# Swaps in a nanobody against an actinomycete acyltransferase

The target is an Actinomycetes protein annotated as "sortase and related acyltransferases", possibly one domain of it.

Target: MYVHPDARGRGIARALLEALIDSTEAAGIWTIQSGVFPENTASLALHRGLGFREIGLRERIGRHRGTWRDVVLIERRSRTVGRDA

Starting nanobody, numbered sequentially: QVQLVESGGGLVQAGGSLRLACIASGRTFSNATMAWFRQAPGKEREFVAAILAIGGKTYYGESVKGRFTISRDNAKNTVYLQMNRLKPEDTAVYFCAAEIFGISGGTVTILPDFWGQGTQVTVSS

Computed backbone of the complex, before any changes:
Amino acid sequence: MYVHPDARGRGIARALLEALIDSTEAAGIWTIQSGVFPENTASLALHRGLGFREIGLRERIGRHRGTWRDVVLIERRSRTVGRDA
Amino acid sequence: QVQLVESGGGLVQAGGSLRLACIASGRTFSNATMAWFRQAPGKEREFVAAILAIGGKTYYGESVKGRFTISRDNAKNTVYLQMNRLKPEDTAVYFCAAEIFGISGGTVTILPDFWGQGTQVTVSS
């Protein structure tokens, strides 16, 4: 189960996510998937702004620090890689 | 499970150099974006440097750009931080972090982050 914490006030989470997008496309990857806790609205907003869409809520899919947690599954589809000719 | 162990911290005079190492145990980490963060007492954790899993591109925080260099040796499951021209404001606990990716066909899945326990760097004036 994945959570991507953000360094508060520094914008580094955005920079790393942009870099991931760029490097995956350069490597021929056409889909990025991630999970975000529902209450992490800042992370969800960041991902949405970079082209991720919500696929669905996965109820109690994982355990984090002793507690079963819901996770929102999000996904970004490349606009350039993985297209029919 | 991945464990990250930092080493190479210590006391150094201003203007000096240190090289930190972070060794990942339990698995190869070639599919991990590796990063260094630091935290001085009473301050929030600050991004220092990252090296991407895919493509190997490097990124630096503004306060360390030009002075610090991140590199990795996948054969040794180790990431390094070469710190040159150290300043008293570089004093902090330095943490290694890994963002591990599952890669299957044309899809990357971001897995949970892993963090080391940190190594102290102290720069005296």

All structures and binding outcomes here come from computation, not experiment.

## I54L + G106R + D113S

Binder I54 in CDR2 grazes target S23, T24 and A27. In CDR3, G106 makes backbone hydrogen bonds with target W30 and T31, and D113 brushes target Y2. I54L + G106R + D113S is likely a wash, so the starting design remains the reference, the best design so far.

R106 keeps the backbone bonds and rests against target W30, while S113 skims target V3. L54 has no stable contact, and binder Y59 leaves target A19, so gains and losses may cancel.

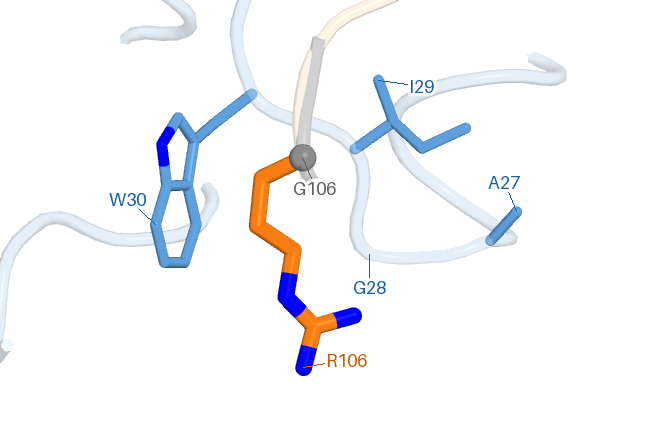
G106R, old side chain gray and new one orange, with target A27, G28, I29 and W30 in blue. These views use one predicted model apiece and draw its polar contacts as dashes; only those that persist from model to model count as bonds in the text.

## P112G

Binder P112 in CDR3 lies against target Y2. In simulations of the complex, the P112G variant is predicted to bind far more favorably than the reference, and replaces it.

G112 has no lasting contact, but the pose shifts: binder D113 takes over at target Y2, and binder E99 contacts target M1 and hydrogen-bonds to its backbone. Trading rigid proline for flexible glycine probably lets the loop settle better.

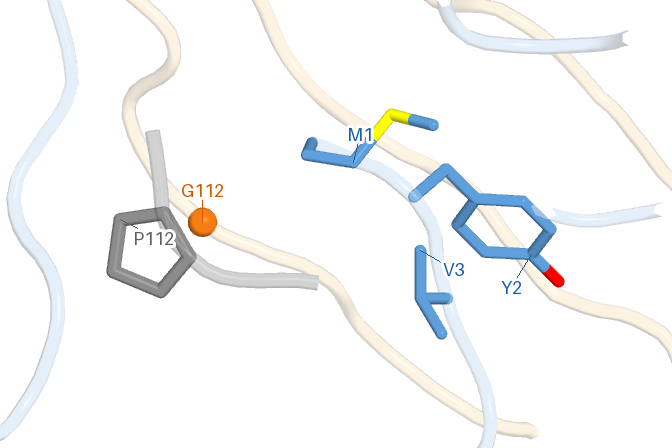
P112G with target M1, Y2 and V3.

## T28I

Binder T28 in CDR1 makes no consistent target contact. T28I is predicted to be affinity-neutral and is not kept.

I28 also stays off the target. Binder E99 loses its hydrogen bond to target M1 and binder D113 leaves target Y2, suggesting that neither contact is essential.

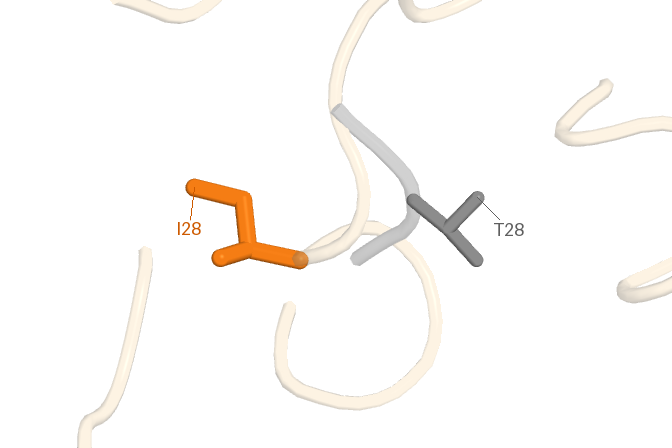
T28I, with the old binder laid onto the new pose and no target residue near enough to draw.

## T33V + E99M + G106P

Binder T33 in CDR1 has no regular partner, E99 hydrogen-bonds to the backbone of target M1 and Y2, and G106 pairs with target W30 and T31. By the model's reckoning, this candidate is expected to be a weaker binder than the reference.

V33 reaches target L20, M99 meets target L16, and P106 adds contact with target W30. The pose moves, and binder D113 leaves target Y2. Losing both of glutamate's hydrogen bonds may outweigh the new nonpolar contacts, though no single swap can be blamed.

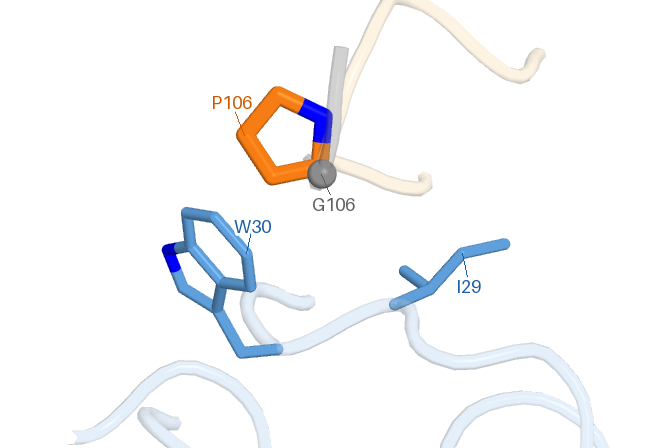
G106P with target I29 and W30.

## G105I

Binder G105 in CDR3 has no persistent target contact. Per the model, G105I probably leaves recognition intact, and the reference stands.

I105 only grazes target W30, apparently burying too little surface to matter.

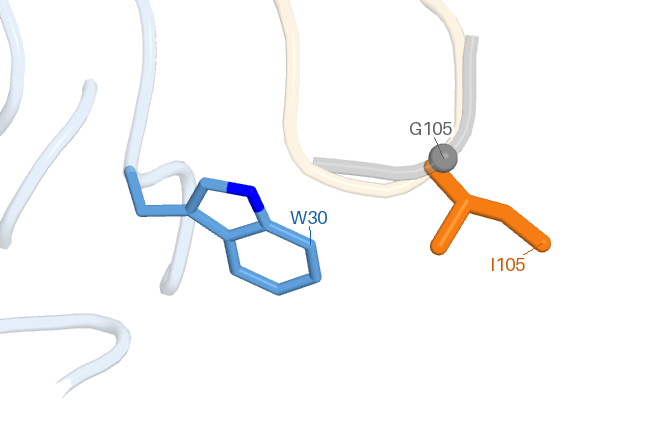
G105I with target W30.

## L52R

Binder L52 in CDR2 sits against A19 in the target's helix. Predicted binding by the L52R variant falls far behind that of the reference.

R52 contacts target S23 instead. In the shifted pose, binder I54 loses target S23 and binder E99 loses target M1. A long, charged side chain probably suits the nonpolar surface around target A19 poorly.

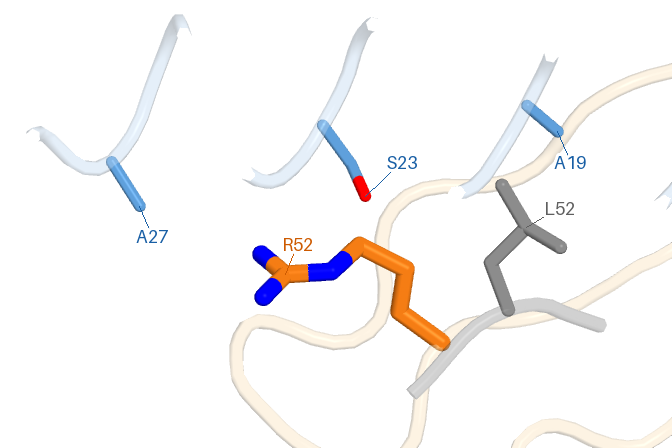
L52R with target A19, S23 and A27.

## D113N

Binder D113 leans on target Y2. D113N is likely a wash and is set aside.

The pose shifts and N113 only brushes target Y2, so neither the charge nor close packing seems important here.

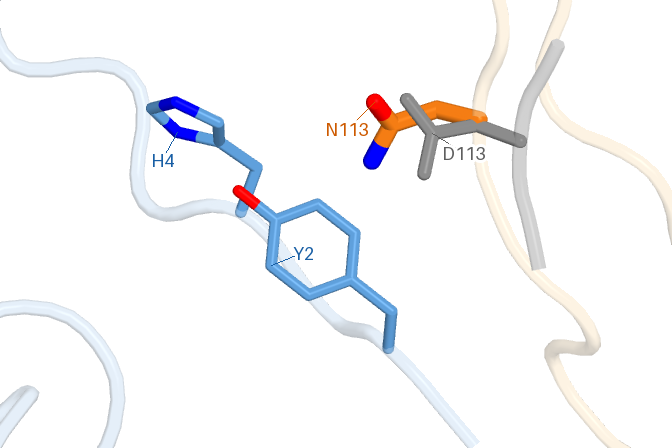
D113N with target Y2 and H4.

## L52I + G106Q + T109A

Binder L52 contacts target A19, G106 pairs with target W30 and T31, and T109 in CDR3 skims target Q33. In simulations, this candidate is predicted to bind less favorably than the reference.

Those contacts survive, and Q106 adds packing against target W30. Binder E99 loses its bond to target M1, but that also happens with T28I, so the contacts do not explain the result.

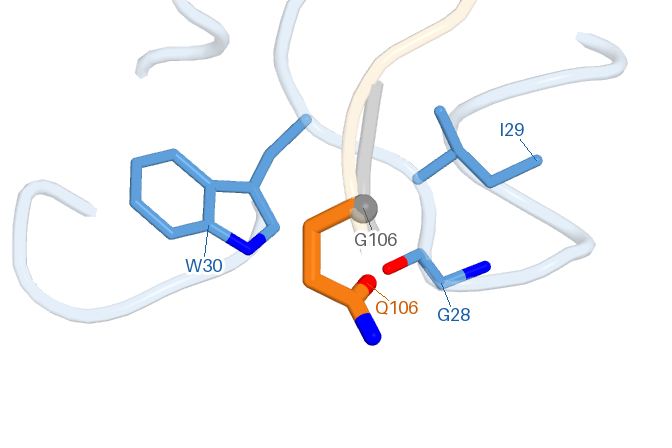
G106Q with target G28, I29 and W30.

## Y59R + I103A + T107S

Binder Y59 in CDR2 rests on target A19. In CDR3, I103 grazes target I29, and T107 lies against target T31 and Q33. Together, the swaps are predicted to reduce affinity.

R59 keeps target A19 and forms a salt bridge with target D22, but A103 disengages and S107 loses target Q33. As the pose shifts, framework F37 meets target I12 and L16, framework F47 leaves target I12, and binder E99 leaves target M1. Trimming two CDR3 side chains may cost more than the salt bridge returns.

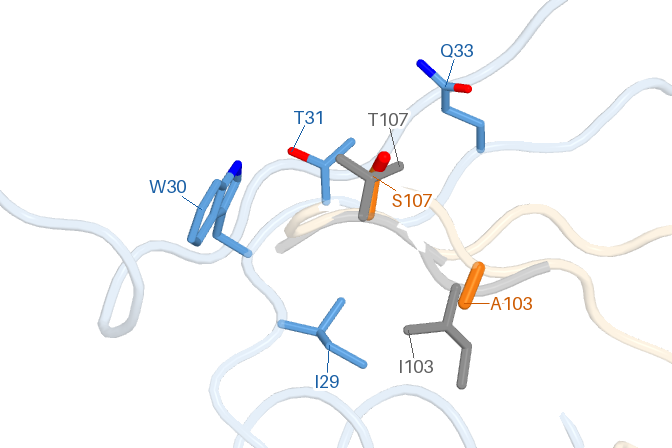
T107S and I103A with target I29, W30, T31 and Q33.

## A97G

Binder A97, at the base of CDR3, has no stable target contact. By the model's reckoning, the A97G variant is about as good a binder as the reference, which stays.

G97 is equally uninvolved, and binder D113 again leaves target Y2 at no apparent cost.

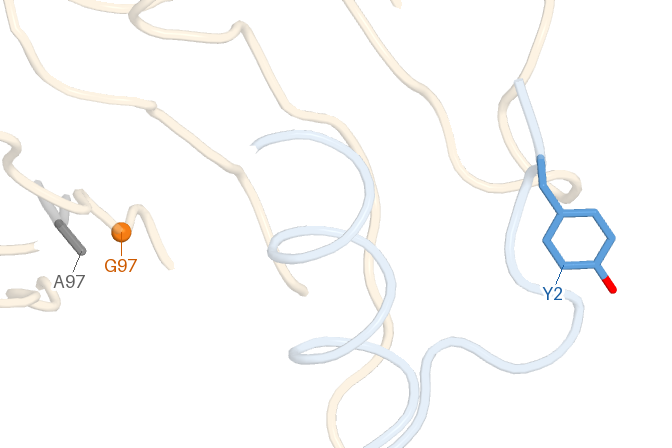
A97G with target Y2.

## L52F + Y59F + F101Y

Binder L52 and Y59 both touch target A19, while F101 in CDR3 covers target L20. Per the model, these swaps probably leave recognition intact; they are not carried forward.

F52 spans target L16, A19 and L20, F59 touches target L16 and A19, and Y101 stays on target L20. Binder I110 loses target L20, and binder E99 loses its packing against target M1. The rings may simply redistribute nonpolar contact.

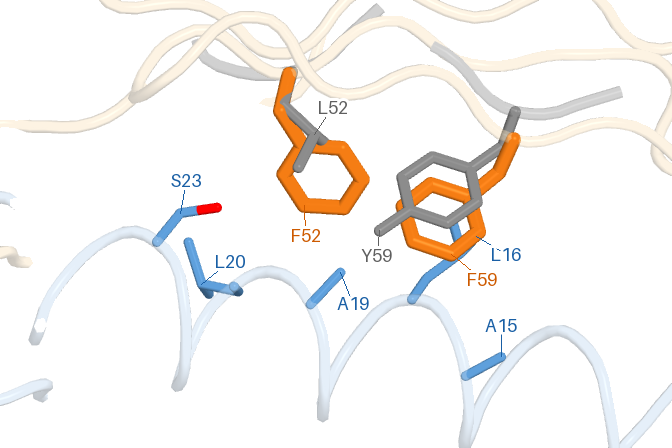
L52F and Y59F with target A15, L16, A19, L20 and S23.

## I54Q

In the reference, binder I54 nestles against target S23. Computed binding by the I54Q variant trails the reference by a wide margin.

Q54 finds no lasting partner, the pose moves, and binder E99 loses target M1. Isoleucine's branched, nonpolar shape may seat CDR2 on the helix. Leucine, tolerated earlier in a combination, also lacks stable contact, so glutamine's polarity may matter more than the lost contact.

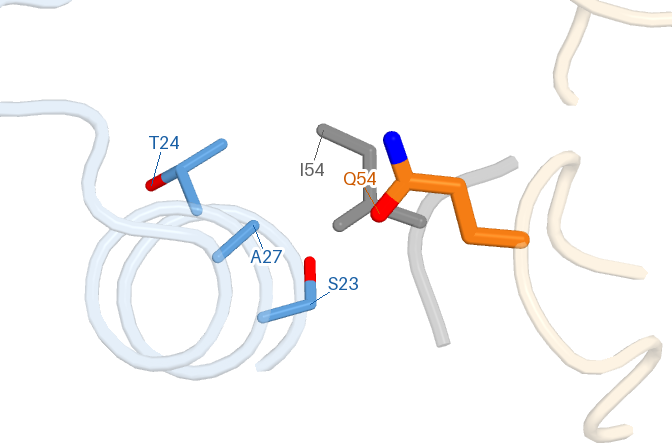
I54Q with target S23, T24 and A27.

## T33V + L52V + K57R

Binder L52 touches target A19, while T33 and CDR2's K57 have no consistent partners. T33V + L52V + K57R is predicted to enhance affinity, and this candidate becomes the reference.

V33 contacts target L16 and L20, and V52 spans target A19 and S23. R57 forms a salt bridge with target D22 and lies along target S23 and A26. The pose shifts: framework F37 and R45 meet target I12, framework F47 moves from there to target A15, and binder E99 leaves target M1. Broader helix coverage with a matched charge probably helps, though no swap is isolated.

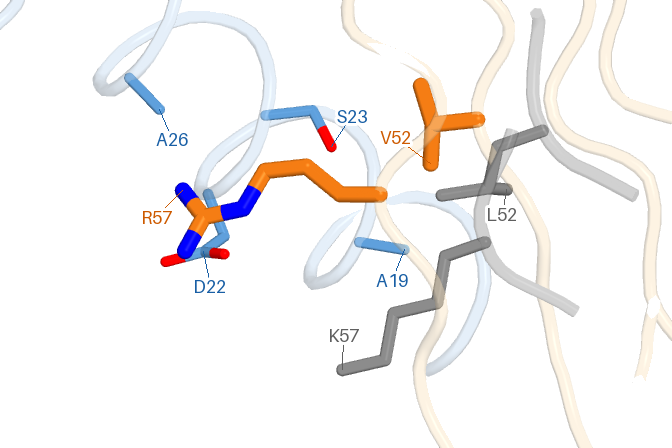
L52V and K57R with target A19, D22, S23 and A26.

## G106P

Binder G106 still pairs with the backbone of target W30 and T31. G106P is likely a wash, so glycine stays.

P106 preserves the pairing and rests on target W30. As with arginine and glutamine here, that extra contact brings no evident benefit.

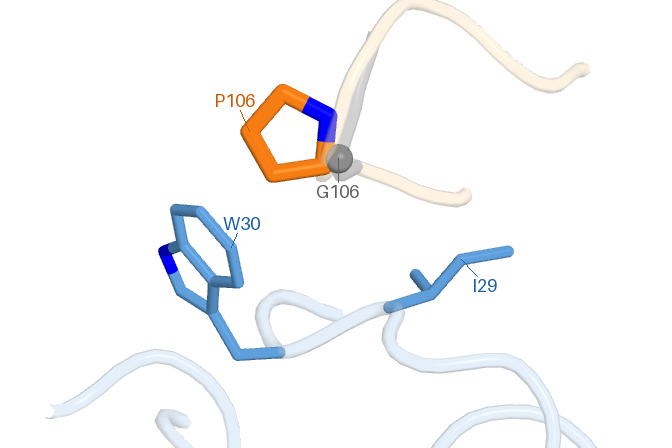
G106P with target I29 and W30.

## Y59D

Binder Y59 now lies against target A19 and D22 and hydrogen-bonds to target D22 and S23. In simulations, the Y59D variant is predicted to bind far less favorably than the reference.

D59 holds none of these contacts. Unlike phenylalanine or arginine, aspartate seems too short to reach target A19, and target D22 may repel its charge.

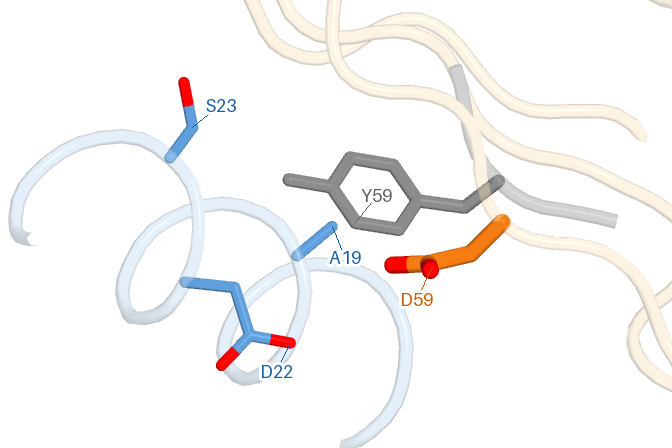
Y59D with target A19, D22 and S23.

## F101M

Binder F101 sits against target L20. F101M is predicted to reduce affinity sharply.

M101 still touches target L20, but binder V108 loses target T24 and I32. A rigid ring, which tyrosine also supplies, may brace CDR3 in a way flexible methionine cannot.

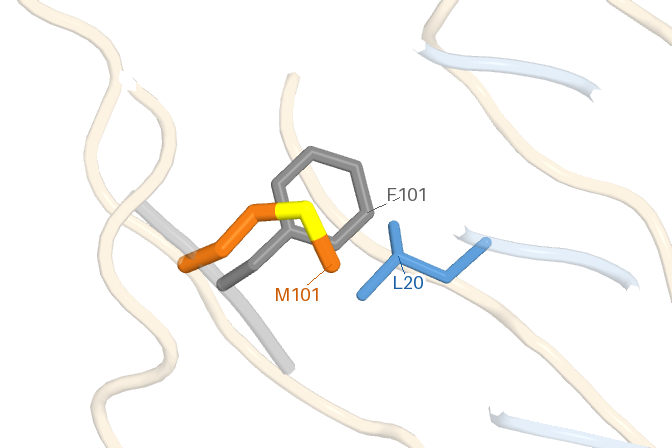
F101M with target L20.

## A53S

Binder A53 in CDR2 has no regular target contact. By the model's reckoning, the A53S variant is expected to bind about as well as the reference, and it is not adopted.

S53 also stays off the target, so its hydroxyl presumably adds little.

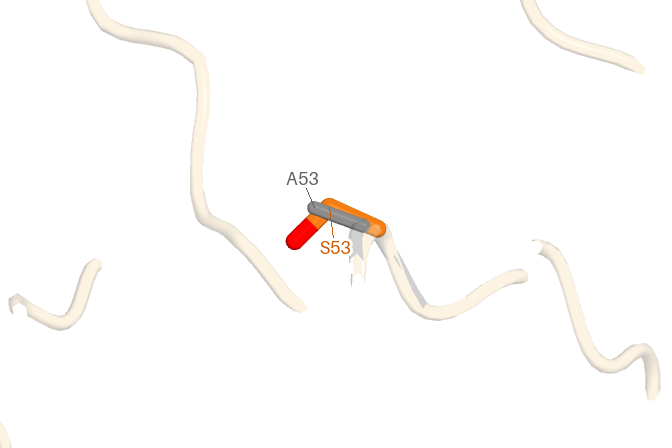
A53S, with no target residue near enough to draw.

## T33V + L52V + K57R + P112G

The best design overall carries these four swaps and is predicted to bind far better than the start.

Final sequence: QVQLVESGGGLVQAGGSLRLACIASGRTFSNAVMAWFRQAPGKEREFVAAIVAIGGRTYYGESVKGRFTISRDNAKNTVYLQMNRLKPEDTAVYFCAAEIFGISGGTVTILGDFWGQGTQVTVSS

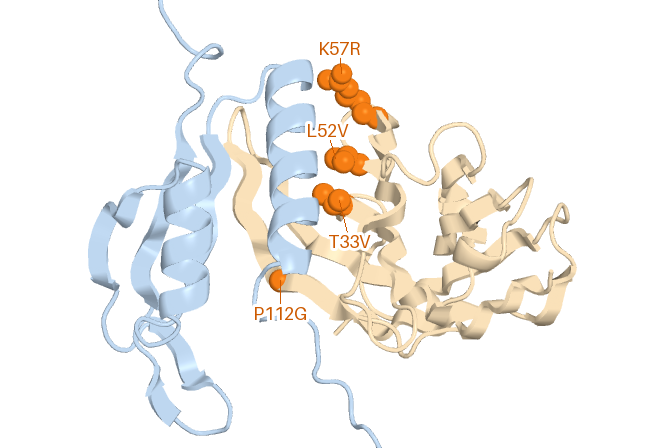
The whole final complex, target pale blue and binder pale orange, with side chains that differ from the start as orange spheres.

## What this target wants from a binder

The predictions favor a binder that pairs with the target's strand and covers the neighboring helix. Binder G106, V108 and I110 make backbone hydrogen bonds along target W30, T31 and Q33, with T107 packed alongside. Branched, nonpolar V108 and I110 also contact target L20 and I32. An aromatic ring is favored at binder position 101, and glycine over proline at 112.

Against target L16, A19, L20 and S23, the favored binder has nonpolar side chains at 33, 52 and 54. Binder R57 and Y59 supply a salt bridge and hydrogen bonding at target D22, while framework F37, R45 and W115 surround target I12. V33, V52 and R57 are supported only as a set.

The predictions argue against arginine at binder position 52, glutamine at 54, aspartate at 59 and methionine at 101. They show little reward for extra packing against target W30, or for the swaps tried at binder positions 28, 53 and 97, which stay out of contact.